# Editing an antibody Fv against a DUF2442 domain-containing protein

The target was a DUF2442 domain-containing protein, represented by this sequence: MDHAPILVHRIAPTGGRRVVIRIRGVDTVLGVAFSDQDLIEFLRRLDVPGPEDLVLGDSEVIAWQGGKPHVYEERDDV

Starting Fv (heavy chain H: and light chain L:, each numbered sequentially; unprefixed residues are the target's): VH: QVQLVQSGAEVKETGESLNISCKVSGNSFTSYWISWVRQMPGNGLEWMGRINAGDSETNYRPSFQGHVTISADKSTSTAYLQWRSLKASDTAMYYCARSNAEDDPDSDEGSPFDIWGQGTMVTVSS VL: EIVMTQSPLTLPVTPGAPASISCRSSQSLIYRIGLKVLDWYLQKPGQSPQLLIYLNKIRASGVPDRFSGSGSGTDFTLKISRVEAEDVGVYYCMQSYKGYDFGQGTRLEIK

Predicted structure:
Amino acid sequence: MDHAPILVHRIAPTGGRRVVIRIRGVDTVLGVAFSDQDLIEFLRRLDVPGPEDLVLGDSEVIAWQGGKPHVYEERDDV
Amino acid sequence: QVQLVQSGAEVKETGESLNISCKVSGNSFTSYWISWVRQMPGNGLEWMGRINAGDSETNYRPSFQGHVTISADKSTSTAYLQWRSLKASDTAMYYCARSNAEDDPDSDEGSPFDIWGQGTMVTVSS
Amino acid sequence: EIVMTQSPLTLPVTPGAPASISCRSSQSLIYRIGLKVLDWYLQKPGQSPQLLIYLNKIRASGVPDRFSGSGSGTDFTLKISRVEAEDVGVYYCMQSYKGYDFGQGTRLEIK
Repeated sequence: MDHAPILVHRIAPTGGRRVVIRIRGVDTVLGVAFSDQDLIEFLRRLDVPGPEDLVLGDSEVIAWQGGKPHVYEERDDV
Repeated sequence: QVQLVQSGAEVKETGESLNISCKVSGNSFTSYWISWVRQMPGNGLEWMGRINAGDSETNYRPSFQGHVTISADKSTSTAYLQWRSLKASDTAMYYCARSNAEDDPDSDEGSPFDIWGQGTMVTVSS
Repeated sequence: EIVMTQSPLTLPVTPGAPASISCRSSQSLIYRIGLKVLDWYLQKPGQSPQLLIYLNKIRASGVPDRFSGSGSGTDFTLKISRVEAEDVGVYYCMQSYKGYDFGQGTRLEIK
């Protein structure tokens, strides 16, 4: 099983999620995403094809660590 | 702060043996591959082979297989490039360079060389 | 073995002008999620090579943003938006997709 190369860390206490790309043992921090659009833009800057489809289509190449996919802040509905 | 420090210049004759070294300072030696790169006079760069400093796995470019030996000593954080019998065509600058060692000992794939040694000039006369 | 072909081999540039260096690979360098496993190095006169760009797009630490990479699976370009005197040296592309293969180098000169 291949490990997911795009890692979206847990939601930070200050909000947002650190995005890391892991390729061949090298971790590269792409930035902190506050939305799906931020994540899409990080991937677009790397010339990753179809970044919208990867992010919005819940592709297996993205591992959402410690939080729900597409959620960048911890908030409960009341 | 991390440095790769190579042994000094060598002047040799054909048929002699040689061992040049690359000492890593300022980090964990075992987390990296150490590669050797040749630059013949007036020419470009050529990757020769590498050693995983953690488990001593080696990979060679086929044209160098059997001509050179790459080894490492964890206790001194030093990698070595060795010839049993030098040829005049071995006259070149030799660099060591490090790359990240993920747990993939059989991969053809490589990481970039983020830190390089200063080079060791080897001159082989006939 | 992947053959890496650079052009031009010598590139004279007026200070402040843009520069482009081409690198072609004999095989596609596309890896997972479409990343291009193509790196660029600069060897300044009398110095060891230094990493400039990896994965075609990521600048190494301390590399100014006037350096950028672009390209497809076999055709790559290093661009310098405005050449400065410290940019003089030999530029090498390198594939690290299957083993390691360097291009033959491009010597950048100030004219």

Nothing was measured in the laboratory; all structures and effects were computational predictions.

## Round 1: L:p.Tyr54Thr

The affinity of the L:p.Tyr54Thr variant was estimated to be close to that of the starting design, which remained the running best. This framework tyrosine had hydrogen-bonded to Thr28, whereas threonine only grazed Arg24, and L:Leu35 lost its packing against Ile21. Neither lost contact appeared essential.

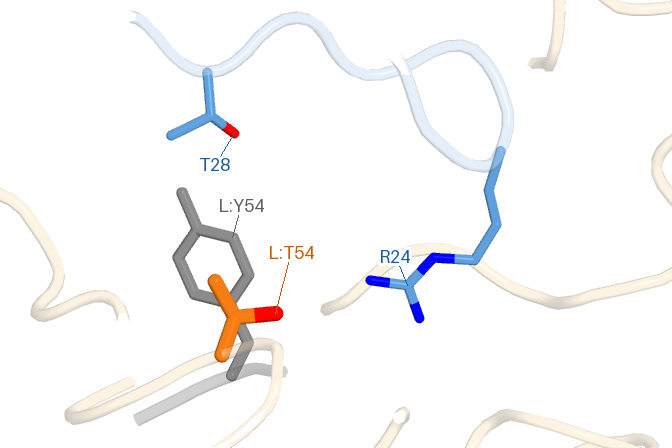
L:p.Tyr54Thr, with the old side chain in gray, the new in orange, and target residues Arg24 and Thr28 in blue. Dashes in these pictures mark polar contacts in a single prediction; a bond that most other predictions lack is treated as absent in the text.

## Round 2: L:p.Val37Arg

Given L:p.Val37Arg, the antibody was expected to bind far worse. The CDR-L1 valine had lightly touched Arg24; with arginine, the complex could not be modelled reliably. A bulky cation beside Arg24 may have caused crowding or repulsion.

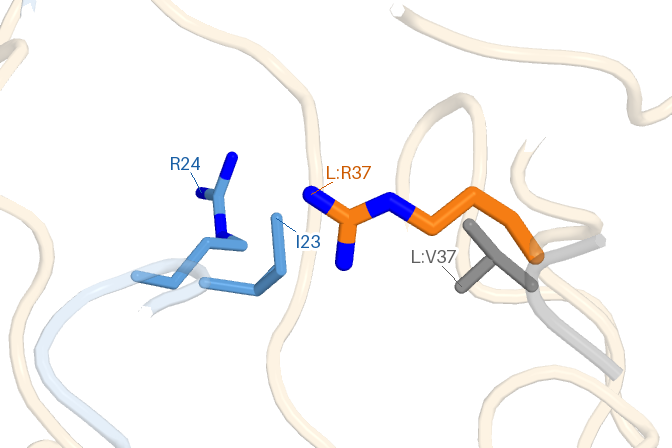
L:p.Val37Arg with target residues Ile23 and Arg24.

## Round 3: L:p.Ser96Asp

The predicted effect of L:p.Ser96Asp on binding was positive, and the edit was kept. In CDR-L3, serine's hydrogen bond to Arg24 gave way to a salt bridge and a backbone hydrogen bond with the same residue. L:Tyr31 also gained packing against Arg24, and H:Asn100 engaged Gly25. Pairing the arginine with a carboxylate probably drove the gain.

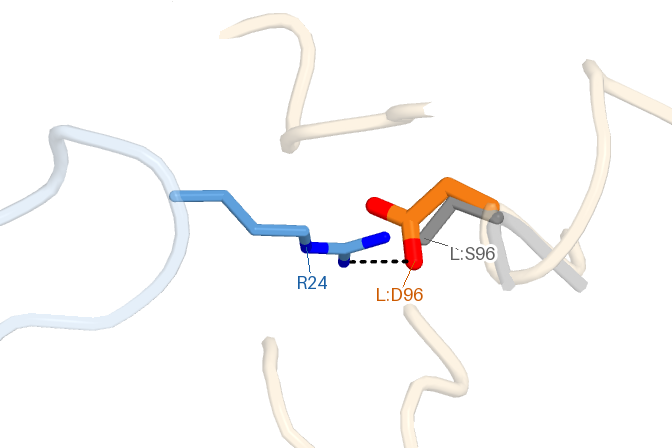
L:p.Ser96Asp beside the target's Arg24.

## Round 4: L:p.Lys57Glu

Relative to the running best, L:p.Lys57Glu greatly weakened the modelled association. The CDR-L2 lysine had rested against Leu46 and Asp47, forming a salt bridge with the latter. The variant yielded no trustworthy binding geometry, plausibly because charge reversal turned attraction into repulsion.

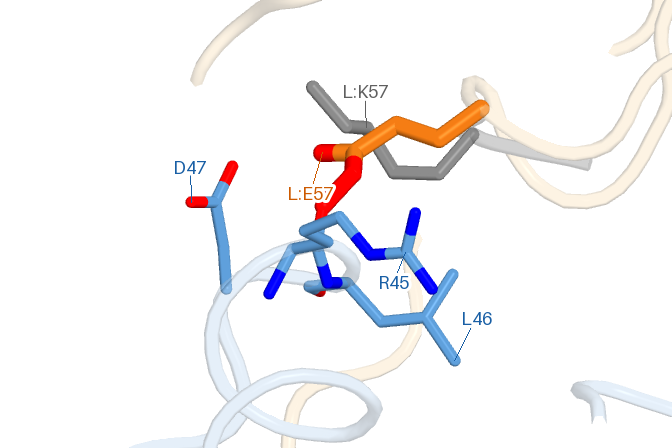
L:p.Lys57Glu with target residues Arg45, Leu46 and Asp47.

## Round 5: H:p.Glu109Gly

The H:p.Glu109Gly variant had a higher estimated affinity than the running best and replaced it. The CDR-H3 glutamate had packed against Arg24, which glycine scarcely reached. H:Glu102 now met Gly25 and H:Asp104 met Arg24, while H:Asn100 lost its packing with Val26 and L:Val37 with Arg24. Glycine's flexibility may have let the loop settle more favorably.

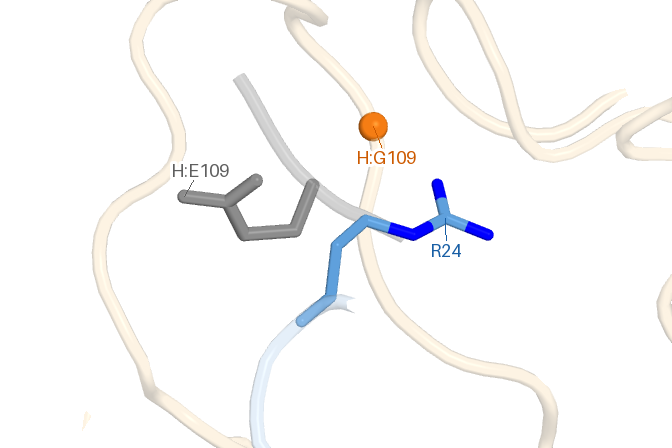
H:p.Glu109Gly near the target's Arg24.

## Round 6: L:p.Tyr31Asp

With L:p.Tyr31Asp, the antibody was predicted to bind far worse. The CDR-L1 tyrosine had lain against Ile23 and Arg24, but aspartate only brushed Ile23. The L:Asp96 salt bridge disappeared, as did packing of L:Arg32 with Pro5 and L:Ile33 with Val48. A short, charged side chain presumably could not replace the ring's broad nonpolar surface.

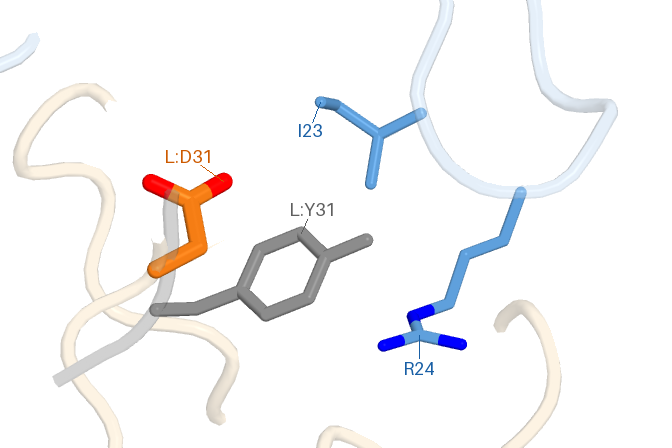
L:p.Tyr31Asp with target residues Ile23 and Arg24.

## Round 7: L:p.Tyr54Leu

The computed effect of L:p.Tyr54Leu on binding was negative. Tyrosine had packed against Val26 and hydrogen-bonded to Thr28; leucine made only marginal contact with either. Since threonine had been tolerated, a polar group may suit this site, although threonine had not kept that bond either and was tried in an earlier design.

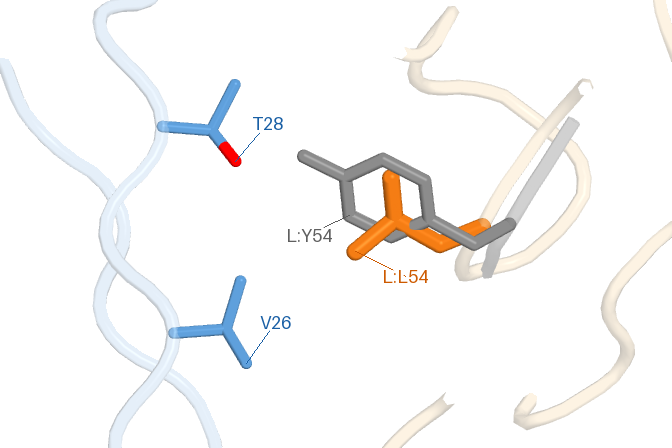
L:p.Tyr54Leu with target residues Val26 and Thr28.

## Round 8: H:p.Pro112Leu

Relative to the running best, H:p.Pro112Leu strengthened the predicted association and was carried forward. The CDR-H3 proline had made no persistent contact, whereas leucine packed against Val26 and the binder shifted on the target. H:Trp33 gained packing and a hydrogen bond at Gly25 as H:Asn100 lost both; H:Arg50 bonded to the backbone of Arg24, where H:Glu102 lost its packing. Both the hydrophobic contact and release of proline's backbone constraint may have helped.

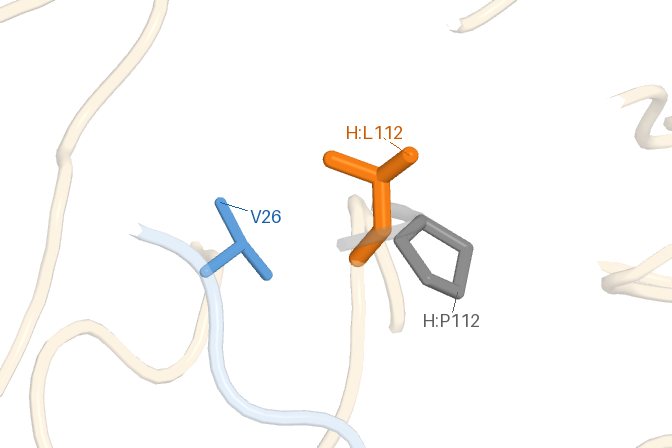
H:p.Pro112Leu at the target's Val26, with the old binder superimposed on the new pose.

## Round 9: H:p.Trp33Thr

The estimated affinity of the H:p.Trp33Thr variant was near that of the running best, which stayed in place. Threonine lost the CDR-H1 tryptophan's contacts with Gly25, and H:Asn100 stopped packing against Asp27. A new bond from the L:Tyr97 backbone to Arg24 may have compensated.

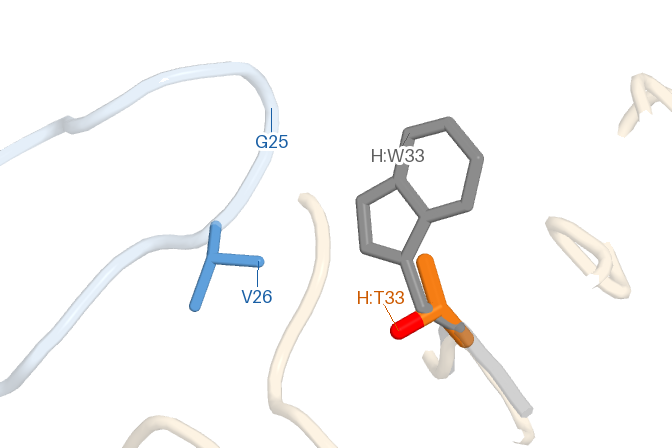
H:p.Trp33Thr with target residues Gly25 and Val26.

## Round 10: H:p.Ala101Leu

Given H:p.Ala101Leu, the antibody was expected to bind much as before, and the edit was dropped. Both residues merely skimmed Gly25, Val26 and Asp27 from CDR-H3, suggesting that the extra bulk found no pocket. New contacts of L:Tyr54 with the Val29 backbone and L:Leu55 with Ile21 brought no evident benefit.

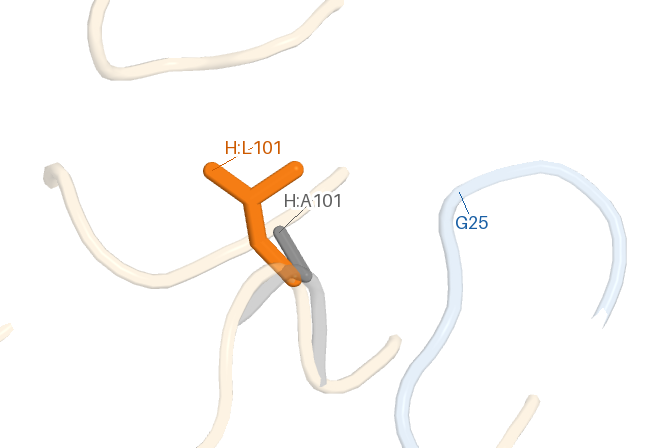
H:p.Ala101Leu near the target's Gly25.

## Round 11: L:p.Ile33Val

The predicted effect of L:p.Ile33Val on binding was neutral, so isoleucine stayed. From CDR-L1 it had contacted Pro5, Ile6, Val48 and Val61, whereas valine retained Pro5 and Val61. L:Leu35 exchanged Ile23 for Ile21, which L:Leu55 also reached. This nonpolar patch apparently accepted a smaller branched side chain.

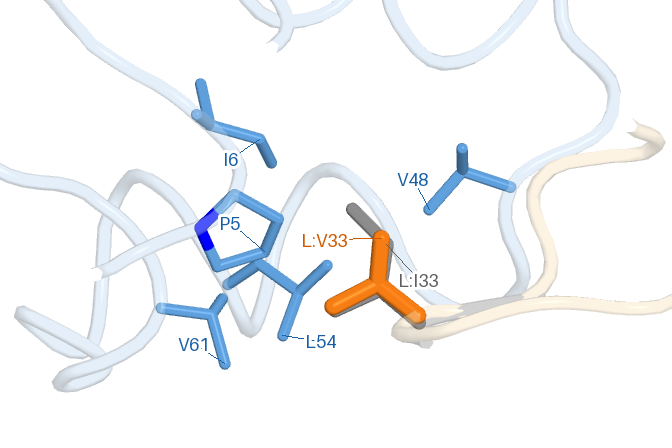
L:p.Ile33Val among target residues Pro5, Ile6, Val48, Leu54 and Val61.

## Round 12: L:p.Lys98Gln

Relative to the running best, L:p.Lys98Gln left the modelled association essentially unaltered and was not adopted. Lysine and glutamine alike hardly touched Arg24 from CDR-L3, although the L:Tyr97 backbone gained a bond to it. The charge at this peripheral position seemed unimportant.

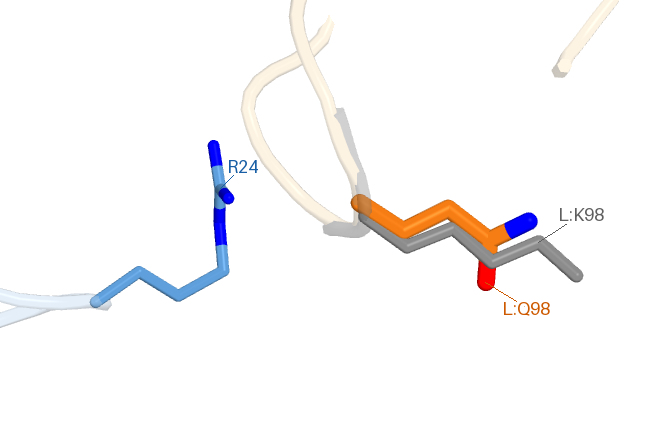
L:p.Lys98Gln beside the target's Arg24.

## Round 13: H:p.Asp104Ser

The H:p.Asp104Ser variant's estimated affinity resembled that of the running best, which was retained. The CDR-H3 aspartate's backbone had bonded to Arg18; serine only grazed Asp27. H:Asn100 lost contacts with Asp27 and H:Asp103 its bond to His9. In possible compensation, H:Glu102 gained a salt bridge to Arg22 and a backbone bond to Gly25.

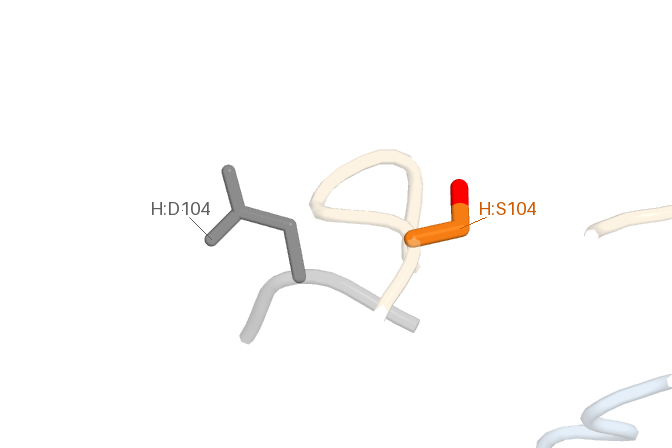
H:p.Asp104Ser, with no target residue close enough to draw.

## Round 14: H:p.Pro105Tyr

With H:p.Pro105Tyr, the antibody was predicted to bind about equally well, and proline stayed. That CDR-H3 residue had rested on His9, while tyrosine reached Arg10 and Ala12 and bonded to the Ala12 backbone. L:Lys57 also gained packing against Leu46, but losses between H:Asn100 and Asp27, and between L:Leu35 and Ile23, perhaps cancelled these gains.

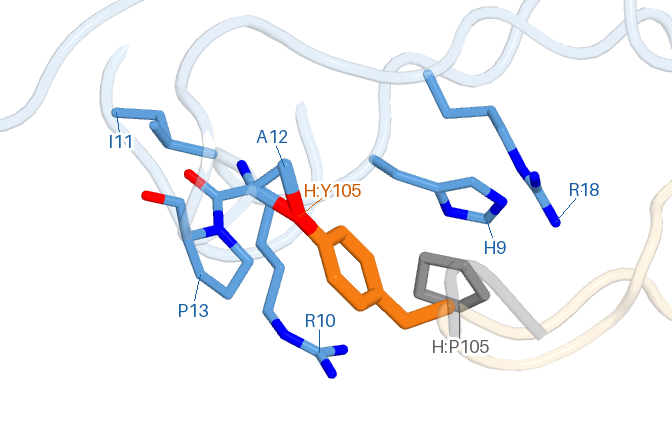
H:p.Pro105Tyr with target residues including His9, Arg10 and Ala12.

## Round 15: H:p.Ser107Gly

The computed effect of H:p.Ser107Gly on binding was neutral, and it was set aside. Glycine preserved this CDR-H3 position's backbone bond to Arg18 but lost the side-chain bond, implying that the hydroxyl contributed little.

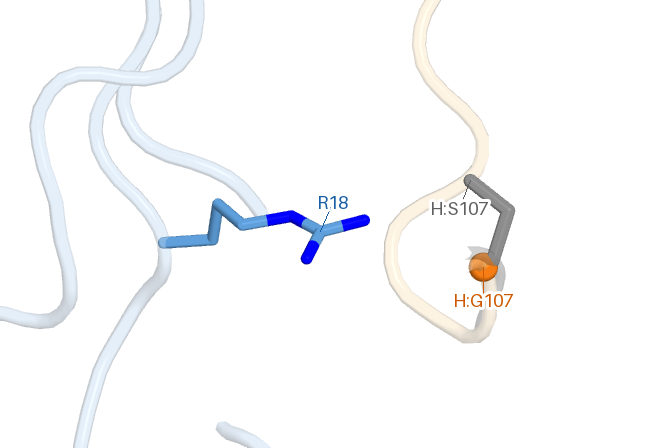
H:p.Ser107Gly at the target's Arg18.

## Round 16: L:p.Arg59Gln

Relative to the running best, L:p.Arg59Gln hardly changed the predicted association and was not kept. The CDR-L2 arginine had lacked a stable contact, and glutamine only brushed Arg45, consistent with a peripheral site. Added contacts from nearby light-chain residues to Ile21, Val29 and Leu46 gave no apparent advantage.

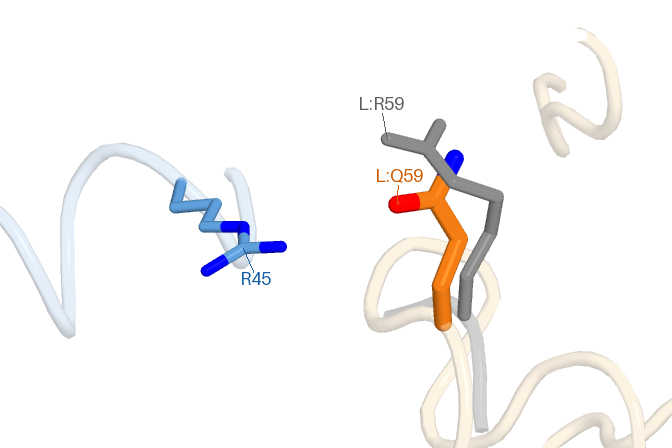
L:p.Arg59Gln near the target's Arg45.

## Round 17: L:p.Tyr31Trp

The L:p.Tyr31Trp variant's affinity was estimated to be close to that of the running best, which it did not replace. Tryptophan packed against Ile23 as tyrosine had, although L:Leu35 lost its packing there. Together with the aspartate result, this suggested that aromatic surface mattered more than the particular ring.

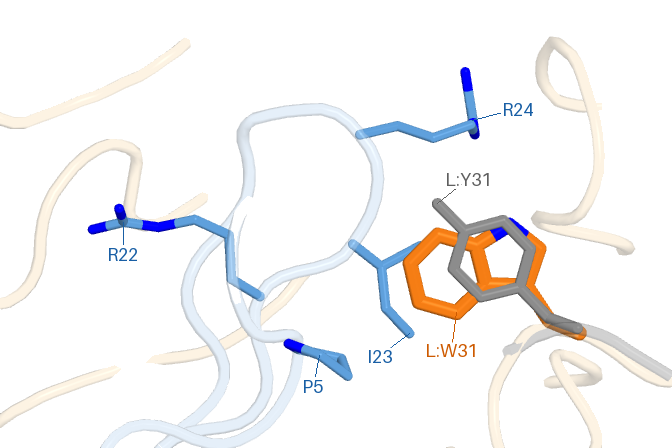
L:p.Tyr31Trp with target residues Pro5, Arg22, Ile23 and Arg24.

## L:p.Ser96Asp + H:p.Glu109Gly + H:p.Pro112Leu

The best design overall combined these three edits. It was predicted to bind far better than the starting Fv, and its interface was modelled with confidence.

Final sequence: VH: QVQLVQSGAEVKETGESLNISCKVSGNSFTSYWISWVRQMPGNGLEWMGRINAGDSETNYRPSFQGHVTISADKSTSTAYLQWRSLKASDTAMYYCARSNAEDDPDSDGGSLFDIWGQGTMVTVSS VL: EIVMTQSPLTLPVTPGAPASISCRSSQSLIYRIGLKVLDWYLQKPGQSPQLLIYLNKIRASGVPDRFSGSGSGTDFTLKISRVEAEDVGVYYCMQDYKGYDFGQGTRLEIK

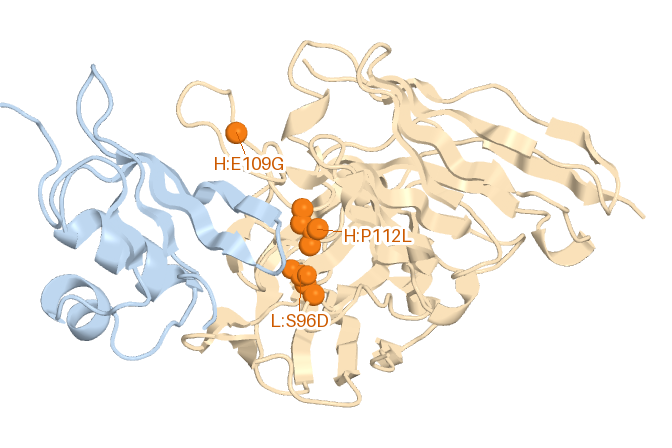
The final complex, with the target in pale blue, the binder in pale orange and the edited side chains as orange spheres.

The predictions favored a binder that gripped the target from Ile23 to Val29. The preferred side chains were an acid at L:96 for Arg24, an aromatic ring at L:31 for Ile23 and leucine at H:112 for Val26, with glycine at H:109. CDR-H3 also made backbone bonds with Asp27 and Val29, while H:Asp103 and H:Asp106 formed salt bridges with Arg18 and Arg10, respectively, although neither aspartate was edited.

Elsewhere, the models favored a cation at L:57 facing Asp47 and accepted either isoleucine or valine at L:33 against Pro5 and Val61. The edits at H:33, H:101, H:104, H:105, H:107, L:59 and L:98 made little predicted difference, even when they added contacts. The predictions argued against an acid at L:57 or L:31, arginine at L:37 and, less strongly, leucine at L:54, where tyrosine and threonine had both served.